# Editing a minibinder against a Bacillota RNA polymerase sigma factor

The target is an RNA polymerase sigma factor from Bacillota.

Target sequence: MEENDLDFTFSTGGEYELSQVIEIYGQPLLRYCHNILCDYFEAQDVVQTTFIKAYDRRKSFQVGTSLSAWLYRIAYNTCIDSLRKKKLLFFMPHREKKEASNFIGEDLKRALLSLRPEERALVFSRVIDEKTYEELERIYQIPSATLRKRYERAKKKLSKNLKEMNSYYRGLEETK

Starting binder sequence: MIGLEIIAILIFEKYYEKELKKKGYSDEAIDKYIDENLELYRKEREKFFEKNPDVKNGKYKKYLKD

Modelled complex:
Amino acid sequence: MEENDLDFTFSTGGEYELSQVIEIYGQPLLRYCHNILCDYFEAQDVVQTTFIKAYDRRKSFQVGTSLSAWLYRIAYNTCIDSLRKKKLLFFMPHREKKEASNFIGEDLKRALLSLRPEERALVFSRVIDEKTYEELERIYQIPSATLRKRYERAKKKLSKNLKEMNSYYRGLEETK
Amino acid sequence: MIGLEIIAILIFEKYYEKELKKKGYSDEAIDKYIDENLELYRKEREKFFEKNPDVKNGKYKKYLKD
């Protein structure tokens, strides 16, 4: 079943239509949620929750509008809720974290994690998913002009954090 | 790795937007042009990576200078 066909059939559909939605959107949503949460197993859980919510709410989906945008909106809100729950569990015993080595990948992960979850979602939406500002308005329900300003600020924050992580070596190279 | 891909793409994006600004595009016009011409954007990105292979290899520090 084609992606655009589900924009018209999902609202009144059943388990067959859900199975088609999972087949089309499962991997893209998993990547999206993983990029926001930075935790693969949490992202799997959020994606499952997203499809449960989507199925339960399918009759509220407006026929002929973007099912993709609607699904991403549910996934985004579910990611944010998951992160809020983690913040509430802040006072519970933490599992010991693996010691991180100073790989380039670890520096990049820390720089990305310094962004707010909303900022990470926006950056990944533009850079990896290549969504247009028109699509992002439908997902985030925020005007394109505002999203553009937030994207620019998030990029500047990320660039600043990356520069600071390498400042020791930059200081040595910039001898007086 | 996903972080390296993001950084490389952001470096290209800054370059491409600068080139469009030289041609007289406003910031809003640039965003619309890119969104309406994603295939061209991707093609120009691949050309940029071919000419600048160290962008994708973790040697991105020189591209972070303002």
């Amino acid at each position: 079943m084609e992606e655009n066909d589900l924009d018209f059939t999902f609202s009144t559909g059943g388990e067959y239509e859900l199975s088609q939605v999972i087949e089309i959107y499962g991997q893209p949503l998993l990547r999206y949620c993983h990029n926001i949460l930075c935790d693969y197993f949490e992202a799997q859980d959020v994606v499952q929750t997203t499809f449960i919510k989507a199925y339960d709410r399918r009759k509220s989906f407006q026929v002929g509008t973007s099912l993709s945008a609607w699904l991403y909106r549910i996934a985004y809100n579910t990611c944010i809720d998951s992160l809020r729950k983690k913040k509430l569990l802040f006072f519970m015993p933490h599992r010991e974290k693996k010691e991180a080595s100073n790989f380039i990948g670890e520096d990049l992960k820390r720089a990305l994690l310094s962004l707010r979850p909303e900022e990470r979602a926006l950056v990944f939406s533009r850079v990896i998913d290549e969504k247009t500002y028109e699509e992002l308005e439908r997902i985030y329900q925020i005007p394109s002009a505002t999203l553009r300003k937030r994207y620019e600020r998030a990029k500047k924050k990320l660039s600043k954090n990356l520069k600071e992580m390498n400042s020791y070596y930059r200081g040595l190279e910039e001898t007086k | 790795m996903i972080g390296l891909e993001i950084i490389a793409i952001l470096i290209f994006e800054k370059y491409y937007e600068k080139e469009l600004k030289k041609k007289g595009y406003s910031d809003e016009a640039i965003d619309k042009y890119i969104d309406e011409n994603l295939e061209l954007y991707r093609k120009e990105r691949e050309k940029f990576f071919e000419k600048n292979p160290d962008v994708k290899n973790g040697k991105y520090k020189k591209y972070l200078k303002d």

However plausible they look, all structures and binding effects here are computed, not measured.

## Helix 1 and the flanking contacts

The first variant, Leu4→Phe/Ile9→Ser, leaves the binder's predicted affinity about the same. Both edits lie in helix 1. Phe4 rests against target Leu108 as leucine did, while the small, polar Ser9 gives up most of its contact with target Val127. The binder shifts and its Glu5 gains a salt bridge with target Arg31, which may offset the loss. The starting sequence remains the working design.

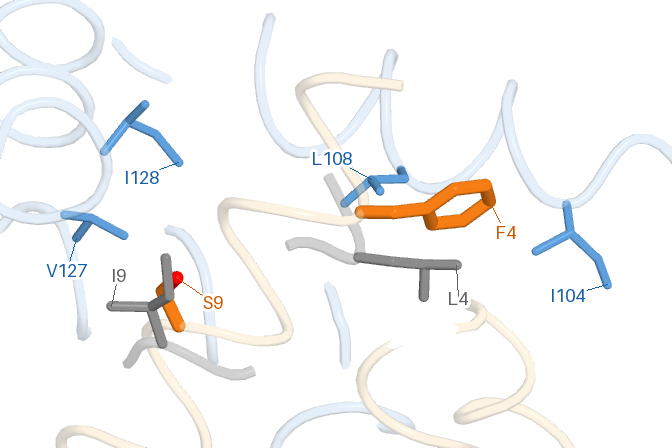
Leu4→Phe/Ile9→Ser, with old side chains in gray, new ones in orange and target Ile104, Leu108, Val127 and Ile128 in blue. Dashes in these pictures mark polar contacts in a single prediction; the discussion ignores those that don't recur across predictions.

Arg42→Gly/Tyr60→Asn/Asp66→Asn is predicted to weaken binding. Glycine removes the salt bridge from binder Arg42 to target Glu130 and may loosen helix 3. In helix 5, Asn60 loses the tyrosine's contact with target Leu108, while binder position 66 has no stable partner in either form. The pose moves, and either lost contact could contribute to the decline.

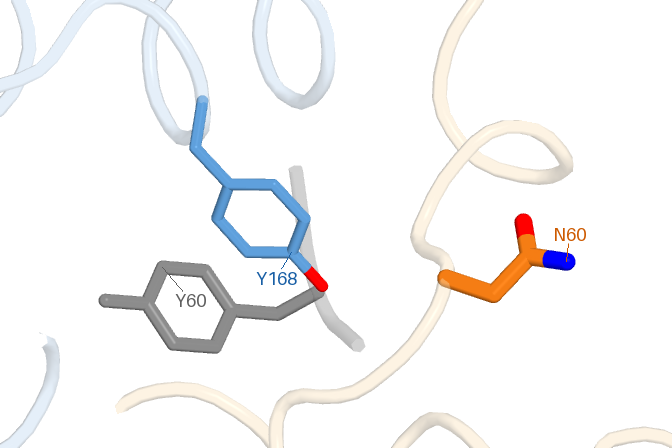
Tyr60→Asn near target Tyr168, with the old binder laid onto the new pose.

Tyr25→Phe/Asn57→Glu/Lys61→Gly is predicted to be harmless, though no improvement. Binder positions 25 and 57 make no lasting contact, and position 61 only grazes target Asn166 before and after, so the interface has little to gain or lose. The edits are not kept.

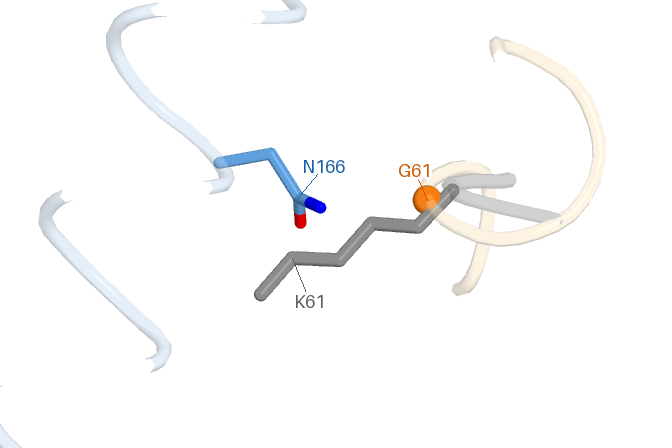
Lys61→Gly beside target Asn166.

## The surface around target Val127, Lys155 and Leu162

With Leu10→Ser/Lys61→Ala/Leu64→Gln, computed binding goes down sharply. In the working design, binder Leu10 lies against target Val127 and Lys155, and binder Leu64 against target Leu162. The variant cannot be placed reliably, so its contacts are unknown. Since losing Lys61 was tolerated in the previous variant, swapping two hydrophobic leucines for polar residues is the likelier cause.

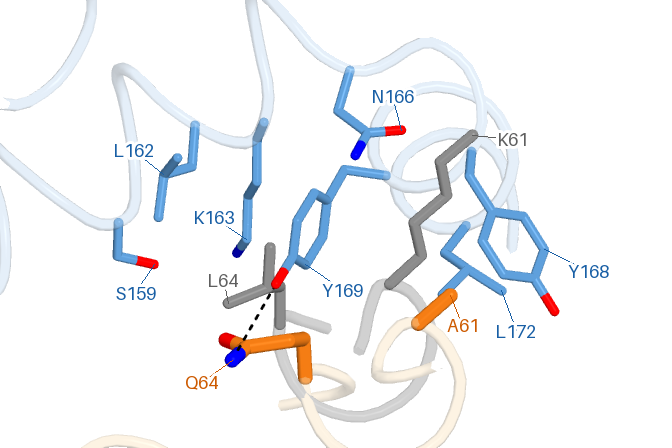
Leu64→Gln/Lys61→Ala near target Leu162, Lys163 and Asn166.

Ile2→Phe/Leu10→Met/Arg42→Lys is a poorer predicted binder. Phe2 spreads across a patch that includes target His34, Asn35 and Leu112, where isoleucine only brushed Asn35. Met10 stays on target Lys155 but trades Val127 for Leu158, and Lys42 keeps the salt bridge to target Glu130 without arginine's packing. The new aromatic contacts apparently do not make up for these changes.

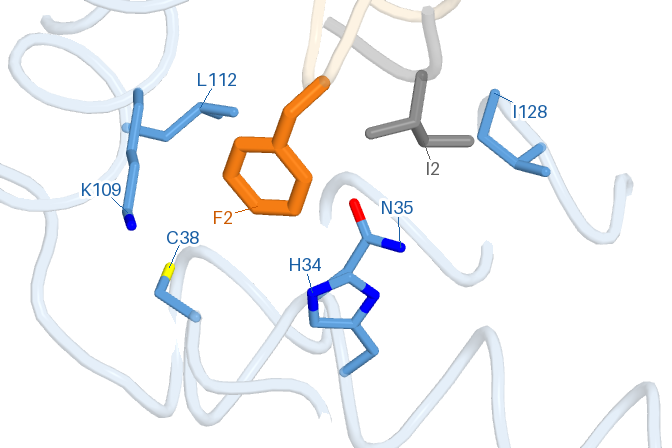
Ile2→Phe among target His34, Asn35, Cys38, Lys109 and Leu112.

Met1→Asn/Leu10→Tyr/Asp35→Ser is expected to reduce affinity greatly. No dependable pose emerges, leaving only the old contacts as a guide. Binder Met1 touched target Gly105, while binder Asp35, in helix 2, formed a salt bridge with target Arg126 and a hydrogen bond to the backbone of target Tyr133. Serine cannot supply that charge, and tyrosine may be too bulky for the Leu10 site, but the effects cannot be separated.

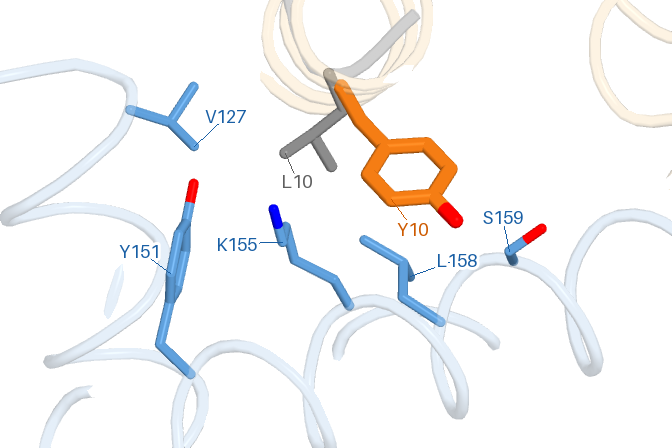
Leu10→Tyr near target Val127, Tyr151, Lys155 and Leu158.

Ile7→Val/Arg45→Lys is predicted to strengthen binding. The shorter Val7 stays on target Leu162 but leaves Leu108 in this model, and Lys45 preserves the salt bridge to target Glu130. Elsewhere, binder Glu5 pairs with target Arg31, and binder Ile2 replaces Ile6 against target Phe124. A smaller side chain may let helix 1 settle differently, although neither edit is tested alone. Both enter the working design.

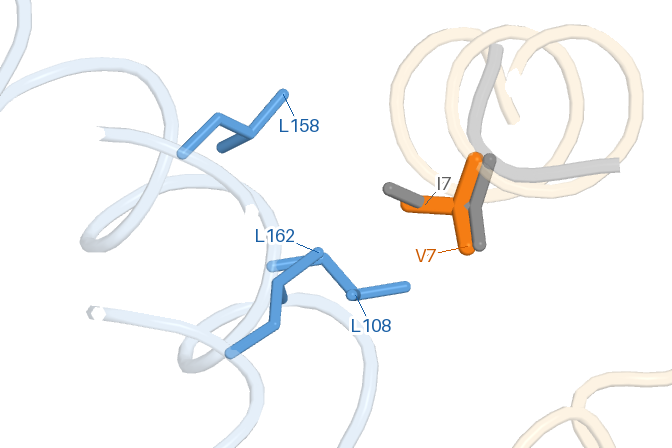
Ile7→Val with target Leu108, Leu158 and Leu162.

## The charged patches and the start of helix 1

Glu13→Tyr/Asp35→Arg is predicted to be very harmful. Binder Glu13 had a hydrogen bond to target Tyr151 and a salt bridge with target Lys155; tyrosine keeps neither. Arg35 still touches target Thr132 but loses the links to Arg126 and Tyr133, and the binder shifts. Both acids faced positive target residues, so lost charge pairing is a likely explanation.

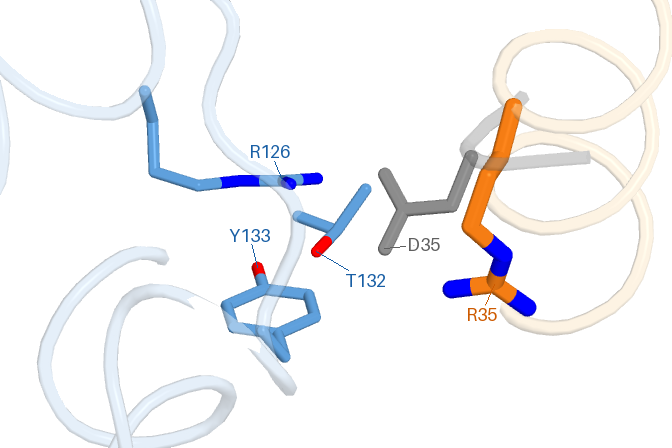
Asp35→Arg beside target Arg126, Thr132 and Tyr133.

Computed binding holds roughly steady with Ile2→Leu/Val7→Ile/Leu64→Phe. Leu2 moves from target Phe124 and Ile128 to Asn35, Ile7 regains target Leu108, and Phe64 adds target Ser159 while retaining Leu162. All three positions stay hydrophobic, and the gains and losses may cancel. The working design is unchanged.

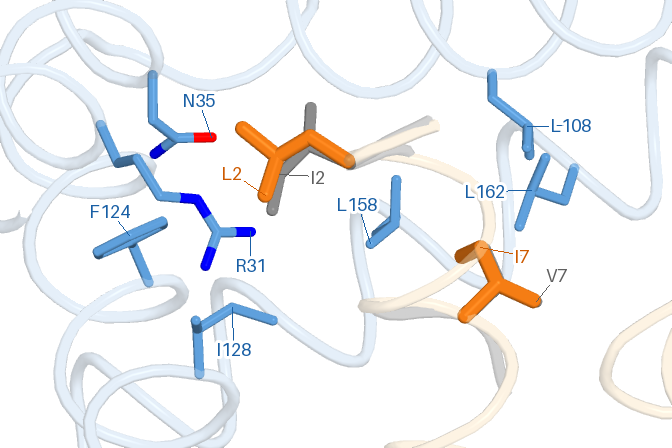
Ile2→Leu/Val7→Ile with target Asn35, Leu108, Phe124, Ile128 and Leu162.

Glu17→Leu/Asp35→Lys/Arg42→His is a much poorer predicted binder. Leu17 removes a negative charge close to target Glu152, and His42 meets target Glu130 with a hydrogen bond in place of a salt bridge. Lys35 loses the aspartate's hold on target Arg126, Thr132 and Tyr133. Every variant replacing Asp35 has fared very badly, which suggests that it is an anchor, though other edits always accompany it.

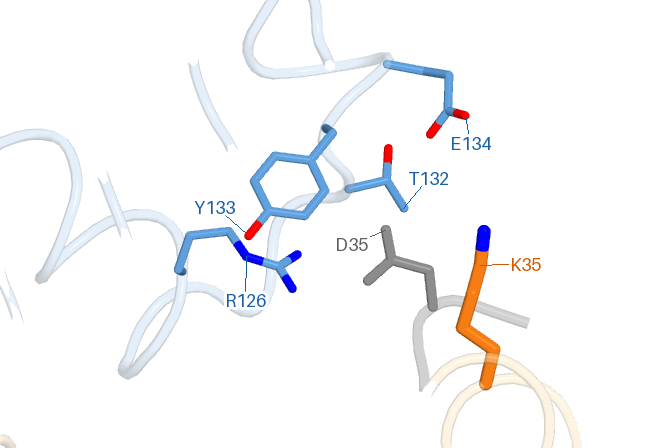
Asp35→Lys near target Arg126, Thr132, Tyr133 and Glu134.

Glu5→Asp/Ile9→Ala/Glu13→Ser is expected to reduce affinity. All three side chains become shorter. Ala9 still meets target Val127, but Asp5 loses the salt bridge to target Arg31 despite keeping its charge, and Ser13 only skims target Tyr151 and Lys155. Reach seems to matter along with charge.

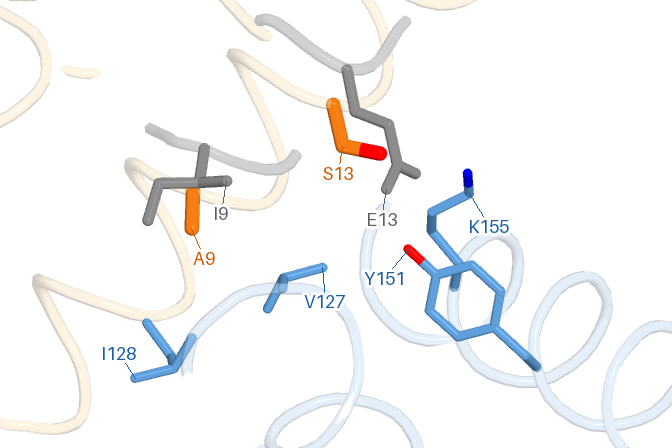
Glu13→Ser/Ile9→Ala facing target Val127, Ile128, Tyr151 and Lys155.

With Ile2→Thr/Ile34→Arg/Lys61→Gly, computed binding goes up. Binder Ile34 had no stable partner, whereas Arg34 lies against target Arg126 and Glu130 and hydrogen-bonds to their backbones, perhaps outweighing the repulsion between the two arginines. Thr2 keeps target Phe124 but leaves Ile128, and Gly61 largely gives up target Asn166. New salt bridges join binder Asp31 to target Arg126 and binder Asp66 to target Lys163. No single edit can be credited, and all three join the working design.

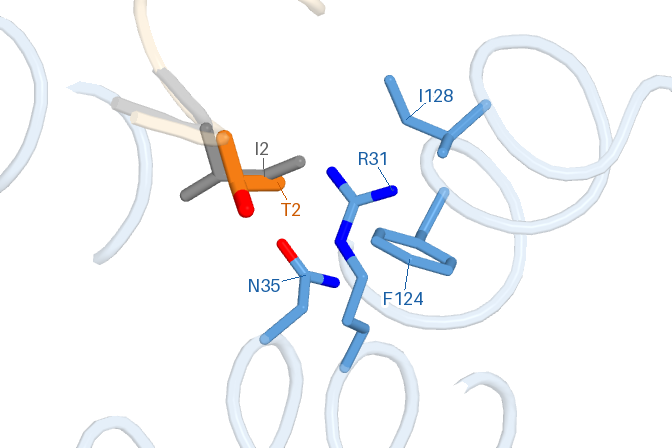
Ile2→Thr with target Arg31, Asn35, Phe124 and Ile128.

## Along helix 1, from target Leu108 to Glu152

Thr2→Gln/Ile6→Tyr is predicted to be harmful. Tyr6 keeps the isoleucine's contacts with target Val127 and Ile128 and adds Leu108, Val123 and Phe124. However, Gln2 leaves target Phe124, and binder Met1, Leu4 and Glu13 lose their packing against target Gly105, Leu108 and Tyr151, respectively. The large ring may gain its contacts by pushing the rest of the helix away.

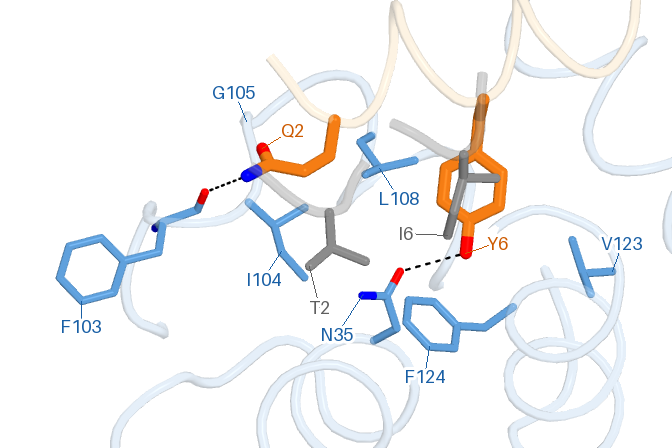
Ile6→Tyr/Thr2→Gln near target Gly105, Leu108, Val123 and Phe124.

Gly3→Pro/Glu17→Arg/Leu38→Gln makes little difference to predicted binding. Pro3, near the start of the helix where proline is most easily tolerated, fits more closely against target Leu108 and Leu112. Binder Glu17 sits between target Glu152 and Lys155, so arginine removes one repulsion but turns a salt bridge into another repulsion. Gln38 gains a hydrogen bond to the backbone of target Glu130 as binder Arg34 loses its own. These trades appear to balance, and none is carried forward.

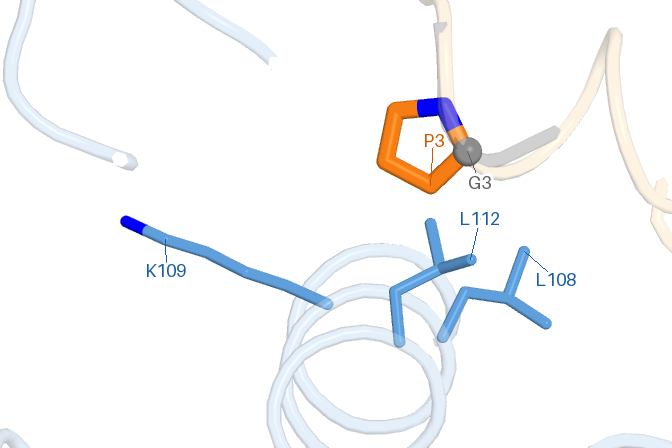
Gly3→Pro beside target Leu108, Lys109 and Leu112.

Glu17→Arg/Phe48→Tyr is expected to leave affinity about the same. Arg17 now forms a salt bridge with target Glu152 while lying near the positive Lys155, the reverse of glutamate's situation. Binder position 48 has no lasting contact as either residue. Either charge at position 17 seems to bring a similar compromise, and the working design stays as it is.

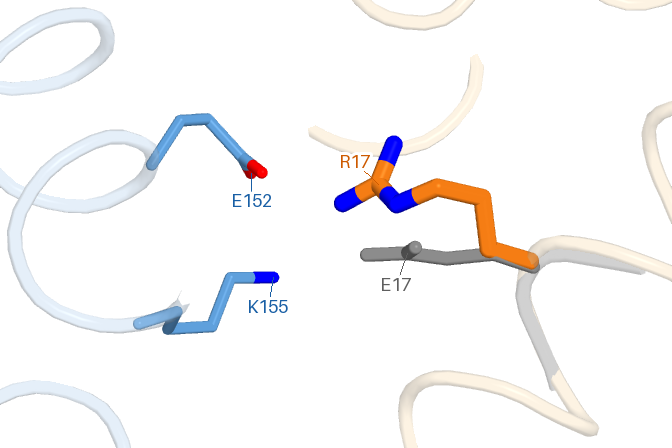
Glu17→Arg with target Glu152 and Lys155.

## The interface as a whole

The best design carries Ile2→Thr/Ile7→Val/Ile34→Arg/Arg45→Lys/Lys61→Gly and is a far better predicted binder than the starting sequence, with a confidently modelled interface.

Final binder sequence: MTGLEIVAILIFEKYYEKELKKKGYSDEAIDKYRDENLELYRKEKEKFFEKNPDVKNGKYGKYLKD

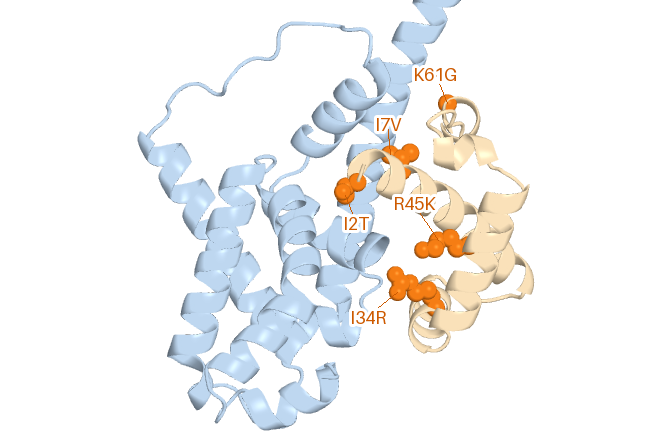
The whole final complex, with the target in pale blue, the binder in pale orange and side chains that differ from the start as orange spheres.

The predictions favor a binder whose helix 1 lays moderately sized hydrophobic side chains, notably Ile6, Val7 and Leu10, across target Leu108, Val127, Ile128 and Leu162. Binder Tyr60 and a hydrophobic residue at position 64 extend this surface. Phenylalanine appears tolerable at binder positions 4 and 64, but variants with aromatic rings at 2, 6 or 10 fare worse, even when they add contacts.

Around this core, the predictions favor acids at binder positions 31 and 35 facing target Arg148 and Arg126, and glutamates at 5 and 13 long enough to reach target Arg31 and Lys155. They also favor positive side chains at binder positions 42 and 45 beside target Glu130, and an arginine at 34 that reaches the target backbone. Binder position 17 accepts either charge. Judging from the combined edits, the changes most worth avoiding are replacing Asp35 or Glu13 and making Leu10 polar.